Design review: a nanobody against the UPF0235 protein DD637_06395

The target is the UPF0235 protein DD637_06395 from the PVC group of bacteria; the sequence shown may be one domain of it. The binder is a nanobody. Every structure and outcome described here was computed, not measured, so whether any of these designs really binds is unknown.

Target sequence: MADWLAETPEGVVVAVKARPRSSRAGLDGFFDGAVKVRVRCAPVDGKANKELVETLADAFGLPKSAVVFVSGETSKTKRLLLRGVSAARVRSVVGC

Starting nanobody: QVQLQESGGGLVQPGGSLRLSCAASGRTDNILAMSWFRQAPGKEREFVAVAFRGGGATFYADSVQGRFTVSRDDAKNTVYLQMNSLKPEDTAVYYCAIMTLYQVTYAEAYWGQGTQVTVSS

In silico complex, binder last:
Amino acid sequence: MADWLAETPEGVVVAVKARPRSSRAGLDGFFDGAVKVRVRCAPVDGKANKELVETLADAFGLPKSAVVFVSGETSKTKRLLLRGVSAARVRSVVGC
Amino acid sequence: QVQLQESGGGLVQPGGSLRLSCAASGRTDNILAMSWFRQAPGKEREFVAVAFRGGGATFYADSVQGRFTVSRDDAKNTVYLQMNSLKPEDTAVYYCAIMTLYQVTYAEAYWGQGTQVTVSS
């Protein structure tokens, strides 16, 4: 069972761990069952979560509206839906 | 705007069941996800379950997996939460939330007023 990736009719849900207060935003590899993502914002007032959405959208070439929180907005491990992409594309972009 | 009305809460004994409903009205086109959250006294609001449109995927918090079932009737713009094997720790105000195609975080979502669920002897 691939706990970090779930296929749905809307797209693919991925497990993500954000690294807030980073000097740059971007994908930061795969570790411990989750896609690591750097964001520049502090983890307060939802700013880091909005930047996470933008960072994932940029990485996958998606509009921001296609990256939607499923769960974990206040948790270390977050789940987000990437609408309109295949599992194969997600694995390719992440490098798995 | 979208208005949400939760119903179905109440007092129930441990091991019992309740079914919550949340009807959306107003501008209900393009609803992507209909969700349940809960908030116990003195605690942060926490995710419970979500159903995506069109018979799509459902996701659950670990604490309710196997006991709760979320479903939706897209024709009525209504989401349901069937809660079985209820425990005292399930006591909370349960909130309905929806995200249309224009929201990507729950901070931007539409929220209901909540319905109280109390599980006690």
């Amino acid at each position: 069972m691939a706990d970090w990736l779930a296929e749905t009719p809307e797209g693919v849900v991925v497990a993500v761990k954000a690294r807030p207060r980073s000097s740059r935003a971007g994908l930061d590899g795969f570790f411990d069952g989750a896609v690591k993502v750097r964001v520049r914002c502090a983890p307060v007032d939802g700013k880091a979560n909005k930047e996470l959405v933008e960072t994932l959208a940029d990485a996958f070439g998606l509009p921001k509206s296609a990256v939607v929180f499923v769960s974990g907005e206040t948790s270390k491990t977050k789940r987000l839906l990437l609408r309109g992409v295949s599992a194969a594309r997600v694995r390719s972009v992440v490098g798995c | 705007q979208v208005q949400l009305q939760e119903s179905g809460g109440g007092l129930v004994q441990p091991g019992g069941s309740l079914r919550l409903s949340c009807a959306a009205s107003g501008r209900t086109d393009n609803i992507l996800a209909m969700s349940w959250f809960r908030q116990a006294p003195g605690k942060e609001r926490e995710f419970v379950a979500v159903a995506f449109r069109g018979g799509g995927a459902t996701f659950y918090a670990d604490s309710v997996q196997g006991r709760f079932t979320v479903s939706r009737d897209d024709a009525k713009n209504t989401v349901y939460l069937q809660m079985n094997s209820l425990k005292p720790e399930d006591t909370a105000v349960y909130y309905c939330a929806i995200m249309t195609l224009y929201q990507v975080t729950y901070a931007e979502a539409y929220w209901g007023q909540g319905t109280q669920v109390t599980v006690s002897s």

Residues are numbered sequentially along each chain, not by an antibody scheme. The site is mostly strand surface, with the target's Val67, Val68, Phe69 and Val70 forming a greasy stretch and Thr8, Val13 and Leu81 nearby. Charge sits around it: Glu10 and Glu73 in loops, Arg83 on a strand. In the starting model, the binder's CDR2 placed Phe52 and Phe59 on the hydrophobic surface and paired Arg53 with Glu10. Its CDR3 laid Val104 over Val67 and Val68, with a backbone-to-backbone hydrogen bond to Phe69. This was the first working design.

1. The edit V104N, in CDR3, was predicted to bind far worse, and the working design stayed as it was. Val104 had rested against the target's Val53, Ser65, Val67 and Val68. With Asn104 the model settled on no dependable pose, so its new contacts cannot be read. A likely reason is that a polar side chain suits this greasy patch poorly.

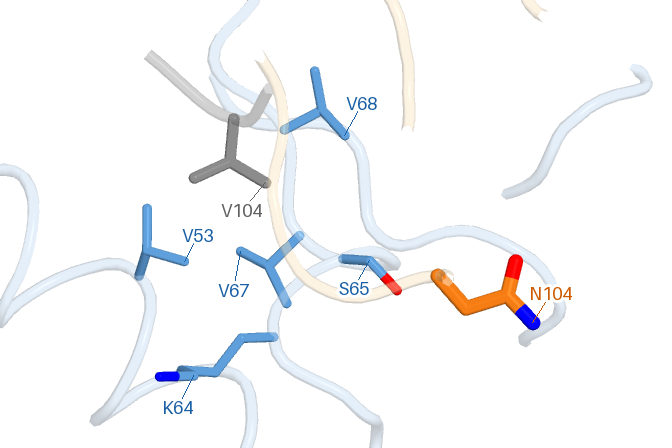
V104N laid onto the earlier design's pose, with the old side chain in gray, the new one in orange and the target's Val53, Lys64, Ser65, Val67 and Val68 in blue. Here and below, any dashes link polar atoms that lie close in one sampled model; some don't hold up in repeat predictions, and the text doesn't count them.

2. Two edits came together, L32Y in CDR1 and G56R in CDR2. The pair was predicted to destabilize the complex strongly and was dropped. Leu32 had sat against the target's Glu10 and Val68, while Gly56 only brushed Pro9. No trustworthy pose came back. Both new side chains are much larger, which may have been hard to accommodate, but the two effects cannot be separated.

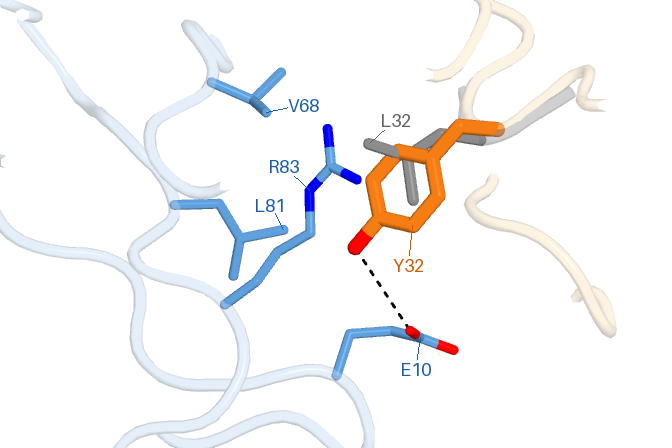
L32Y beside the target's Glu10, Val68, Leu81 and Arg83.

3. A57L, in CDR2, was predicted to bind worse, though not drastically so, and was not kept. Ala57 had touched the target's Thr8; Leu57 held that contact and added Val13, while the binder's Phe59 picked up Arg79. On paper this is a richer interface, so the listed contacts do not explain the loss.

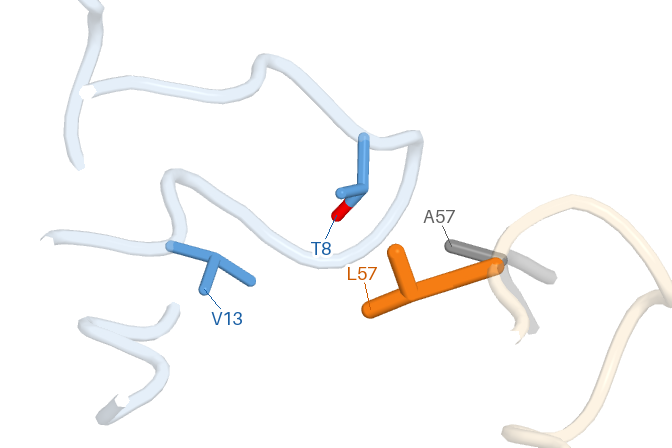
A57L beside the target's Thr8 and Val13.

4. Q103M and V104Y, neighbors in CDR3, were tried as a pair. The design was predicted to bind far worse, leaving the working design unchanged. Gln103 had made only glancing contact with the target's Val68, whereas Val104 was well buried against Val53, Ser65, Val67 and Val68. The pose was lost. Tyrosine may simply be too large for the space valine filled, although Q103M could have contributed.

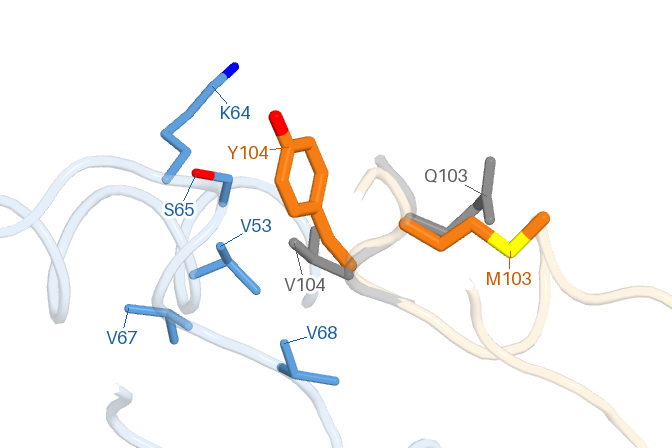
Q103M and V104Y near the target's Val53, Lys64, Ser65, Val67 and Val68.

5. L101A, also in CDR3, was predicted to destabilize the complex severely, and Leu101 was retained. This leucine had only light contact with the target's Ser65 and Arg83, yet trimming it to alanine left no reliable pose. So few direct contacts do not account for so large a loss. Perhaps the leucine's bulk helps support the loop, but that is a guess.

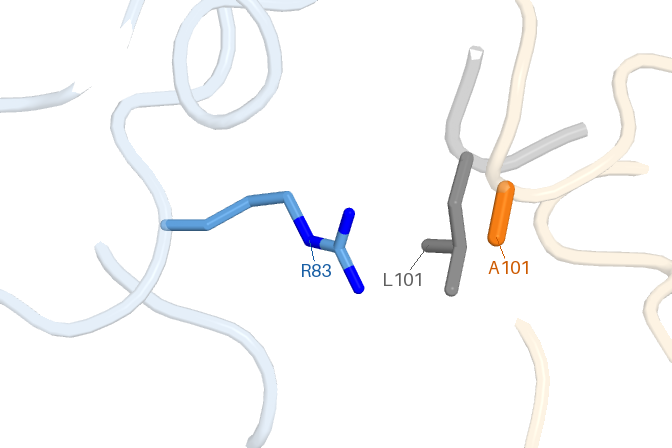
L101A beside the target's Arg83.

6. A33L in CDR1 was combined with A57L in CDR2. This design was predicted to bind better and became the working design. Ala33 had no steady contact with the target, while Leu33 reached Val70. Leu57 now lay against Ala6 instead of Thr8. Around them, the binder's Phe52 gained Thr8 and Val13 but gave up Leu81, Leu32 let go of Val68, and Arg53 no longer sat close to the like-charged Arg83. Added hydrophobic contact probably helped. A57L alone had done worse on the starting design, and A33L was not tried alone, so the gain belongs to the pair.

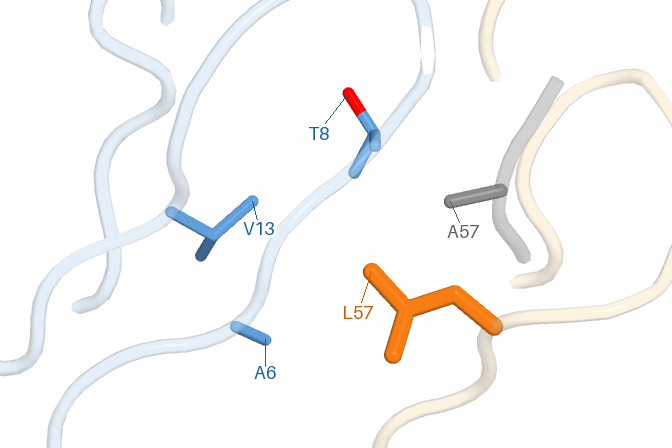
A57L, from the design that also carries A33L, beside the target's Ala6, Thr8 and Val13.

7. V104M and Y106I, both in CDR3, were made together and predicted to bind far worse; neither was carried forward. Val104 now touched the target's Ser65 and Val68 and kept its backbone bond to Phe69. Tyr106 lay against Val70 and Glu73, its side chain bonding to the backbone of Val70 and its own backbone to Glu73. The edited design had no dependable pose. Isoleucine cannot make the tyrosine's side-chain hydrogen bond, which may be part of the cost.

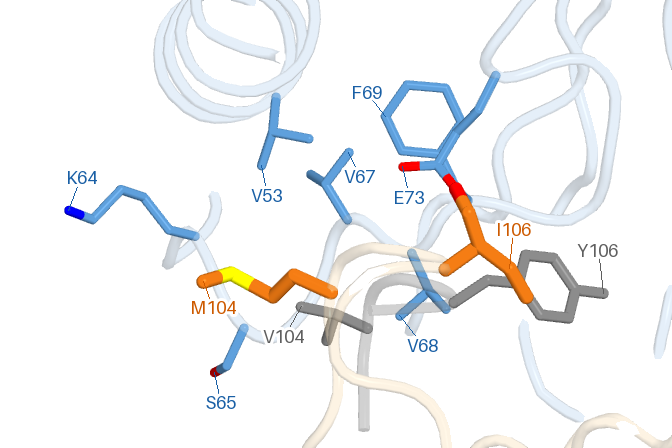
V104M and Y106I near the target's Val53, Lys64, Ser65, Val67, Val68, Phe69 and Glu73.

8. V104F came with Y106L at the same two CDR3 positions. Again the complex was predicted to be strongly destabilized, and the working design stood. The contacts at stake were the same: Val104 on the target's Ser65 and Val68, and Tyr106 on Val70 and Glu73. None could be followed into the new design, whose pose was unreliable. Phenylalanine's extra bulk and the missing tyrosine hydroxyl are both plausible causes, and this pair cannot tell them apart.

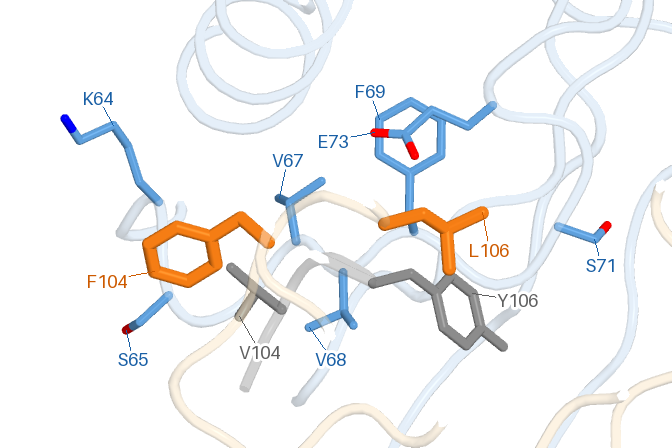
V104F and Y106L near the target's Lys64, Ser65, Val67, Val68, Phe69, Ser71 and Glu73.

9. F52Y and F59M, both in CDR2, were predicted to bind worse as a pair, by a moderate margin, and were set aside. Tyr52 kept the target's Thr8, gained Leu81 and formed a hydrogen bond with Glu10, but lost Val13 and Val70. Met59 kept Val13 and Arg79 and also lost Val70. The new hydrogen bond apparently did not repay the hydrophobic contact given up on Val70.

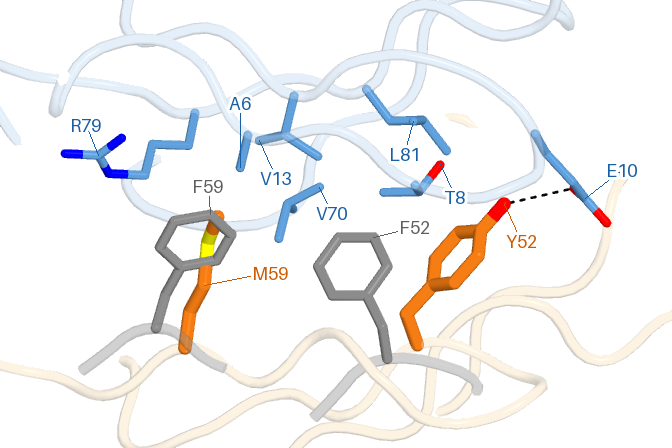
F52Y and F59M among the target's Ala6, Thr8, Glu10, Val13, Val70, Arg79 and Leu81.

10. V104N returned, this time in the design carrying Leu33 and Leu57. It was predicted to bind far worse here too, so Val104 stayed. The valine's contacts with the target's Ser65 and Val68 gave way to a model without a believable pose. The improved surroundings did not rescue asparagine, which fits the idea that this spot disfavors a polar side chain.

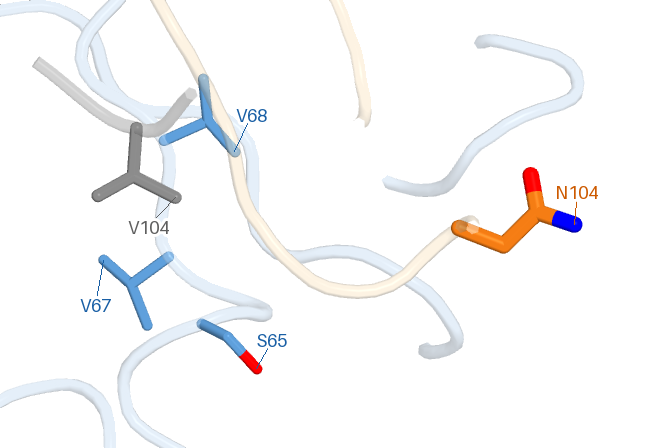
V104N laid onto the pose of the design with Leu33 and Leu57, beside the target's Ser65, Val67 and Val68.

11. R53N, in CDR2, was predicted to destabilize the complex greatly and was rejected. Arg53 had formed a salt bridge with the target's Glu10. Asparagine carries no charge and cannot replace that pairing, the likeliest reason for the drop. The pose was not reliable enough to show what Asn53 did instead.

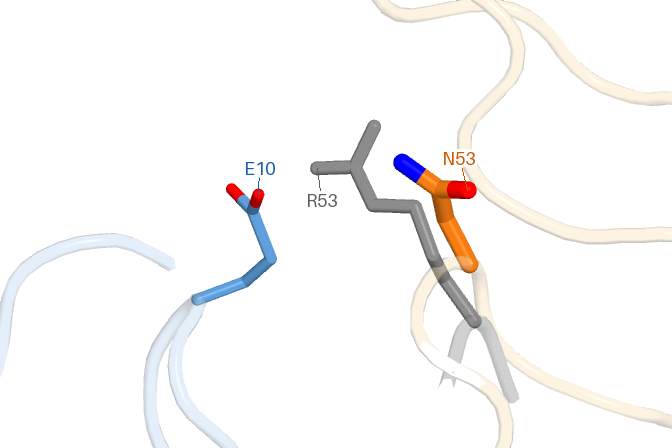
R53N beside the target's Glu10.

12. T105H, in CDR3, was predicted to bind better, and it was carried forward into the working design. Thr105 had made only slight contact with the target's Phe69 and Glu73. His105 settled more firmly against Phe69. A larger, aromatic side chain offers more surface to a phenylalanine, which probably explains the gain.

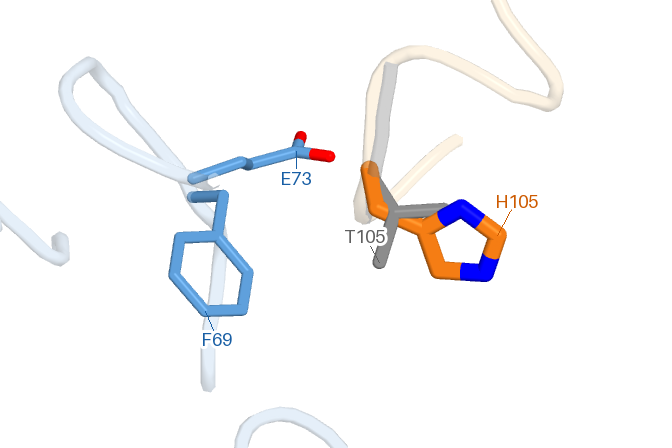
T105H beside the target's Phe69 and Glu73.

13. V104N was tested once more, now next to His105. The prediction was again far worse binding, and the edit was discarded. Val104 had kept its place on the target's Ser65 and Val68, with the backbone bond to Phe69; the asparagine version yielded no pose to rely on. The same polarity argument applies.

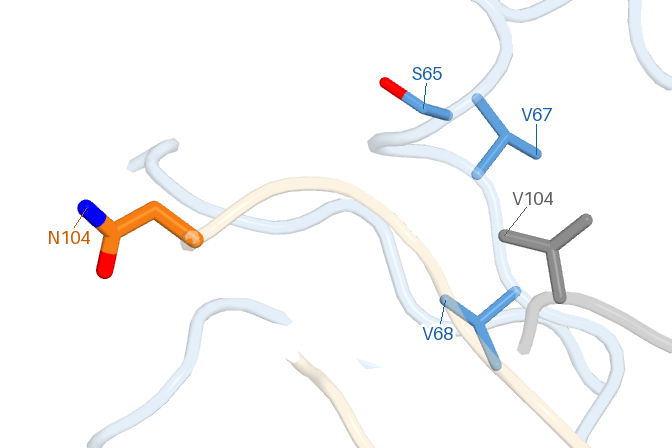
V104N laid onto the pose of the design with His105, beside the target's Ser65, Val67 and Val68.

14. V104F, this time without any change at Tyr106, was also predicted to bind far worse, and valine remained. Phenylalanine is hydrophobic, so polarity cannot be the objection. Size is the likelier one: the surface at the target's Ser65 and Val68 seems to have little room for a large ring. The model offered no sound pose to confirm this.

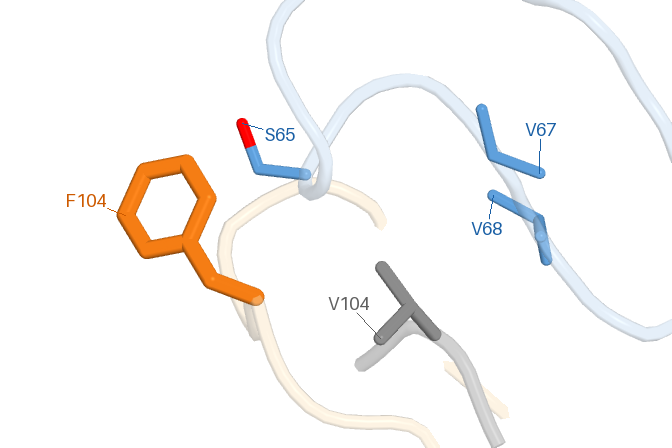
V104F laid onto the earlier design's pose, beside the target's Ser65, Val67 and Val68.

15. L32G, in CDR1, was predicted to destabilize the complex strongly, and Leu32 was kept. The leucine had lain against the target's Glu10. Glycine, with no side chain to offer, made no steady contact. The loss of that contact is a plausible cause, perhaps along with a more flexible loop.

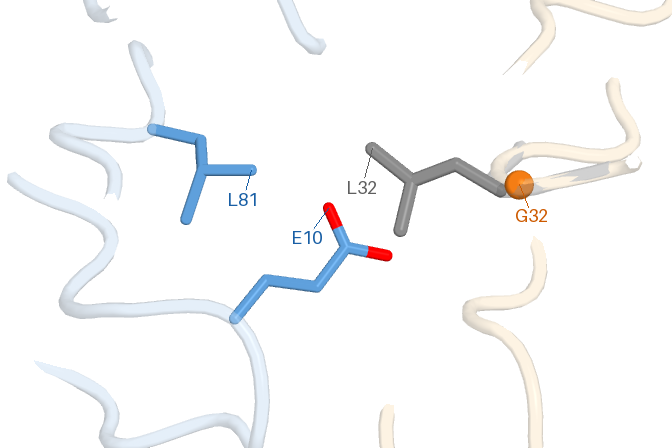
L32G beside the target's Glu10 and Leu81.

16. L33Q, in CDR1, was predicted to bind far worse and went no further. Gln33 still touched the target's Val70, and its side chain even gained a hydrogen bond to the backbone of Phe69. Elsewhere, however, Phe52 lost Thr8 and His105 lost Phe69. A polar group among hydrophobic neighbors probably cost more than its one new bond returned.

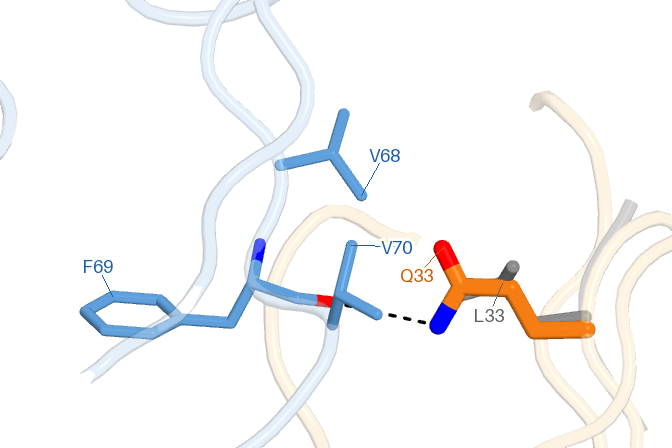
L33Q beside the target's Val68, Phe69 and Val70.

17. L101T and V104N, both in CDR3, were combined. Binding was predicted to be far worse, and the working design was left alone. Leu101 had made a backbone hydrogen bond to the target's Arg83, and Val104 had covered Ser65 and Val68. Neither could be traced in a dependable pose. V104N had already failed alone in this same design, so the result says little about L101T.

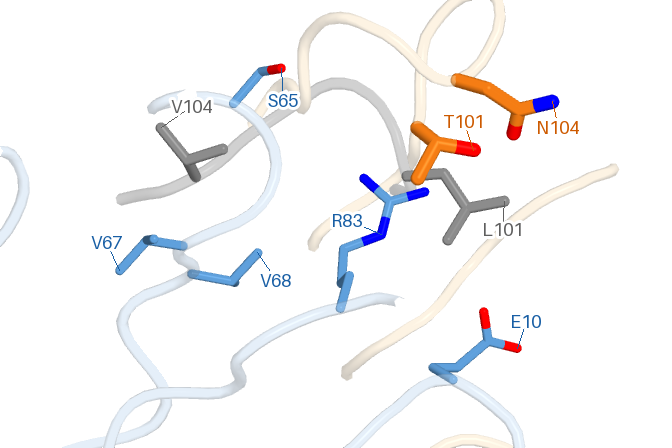
L101T and V104N laid onto the earlier design's pose, beside the target's Glu10, Ser65, Val67, Val68 and Arg83.

The best design overall was therefore the one from the twelfth paragraph, carrying A33L, A57L and T105H. It was predicted to bind far better than the starting nanobody.

Best design: QVQLQESGGGLVQPGGSLRLSCAASGRTDNILLMSWFRQAPGKEREFVAVAFRGGGLTFYADSVQGRFTVSRDDAKNTVYLQMNSLKPEDTAVYYCAIMTLYQVHYAEAYWGQGTQVTVSS

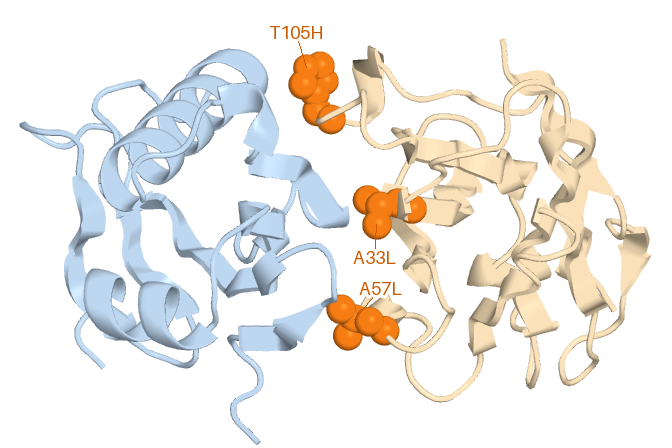
The whole complex, with the target in pale blue, the binder in pale orange and the side chains that differ from the start shown as orange spheres.

What the predictions favor for this target is a mostly hydrophobic binder face with a few well-placed polar contacts. Position 104 is the most thoroughly tested: keep a compact, hydrophobic valine over the target's Ser65 and Val68. Asparagine and phenylalanine each failed there alone, and tyrosine and methionine failed alongside other edits. At position 33, leucine suits Val70 and glutamine does not. Leucine at 57 is favored only together with Leu33, having done worse without it. Position 105 favors histidine over threonine, against Phe69.

Keep a positive charge at 53 to pair with the target's Glu10, and keep leucine at 32, where glycine failed. Leucine at 101 also looks important, since alanine failed, though its contacts do not show why. Phenylalanines at 52 and 59 appear preferable to tyrosine and methionine, but those were tested only as a pair. Tyr106 makes good use of Val70 and Glu73, yet it was changed only along with Val104, so its own importance is unproven. Above all, avoid polar or bulky side chains at 104, and do not trade hydrophobic contact around Val70 for a single new hydrogen bond.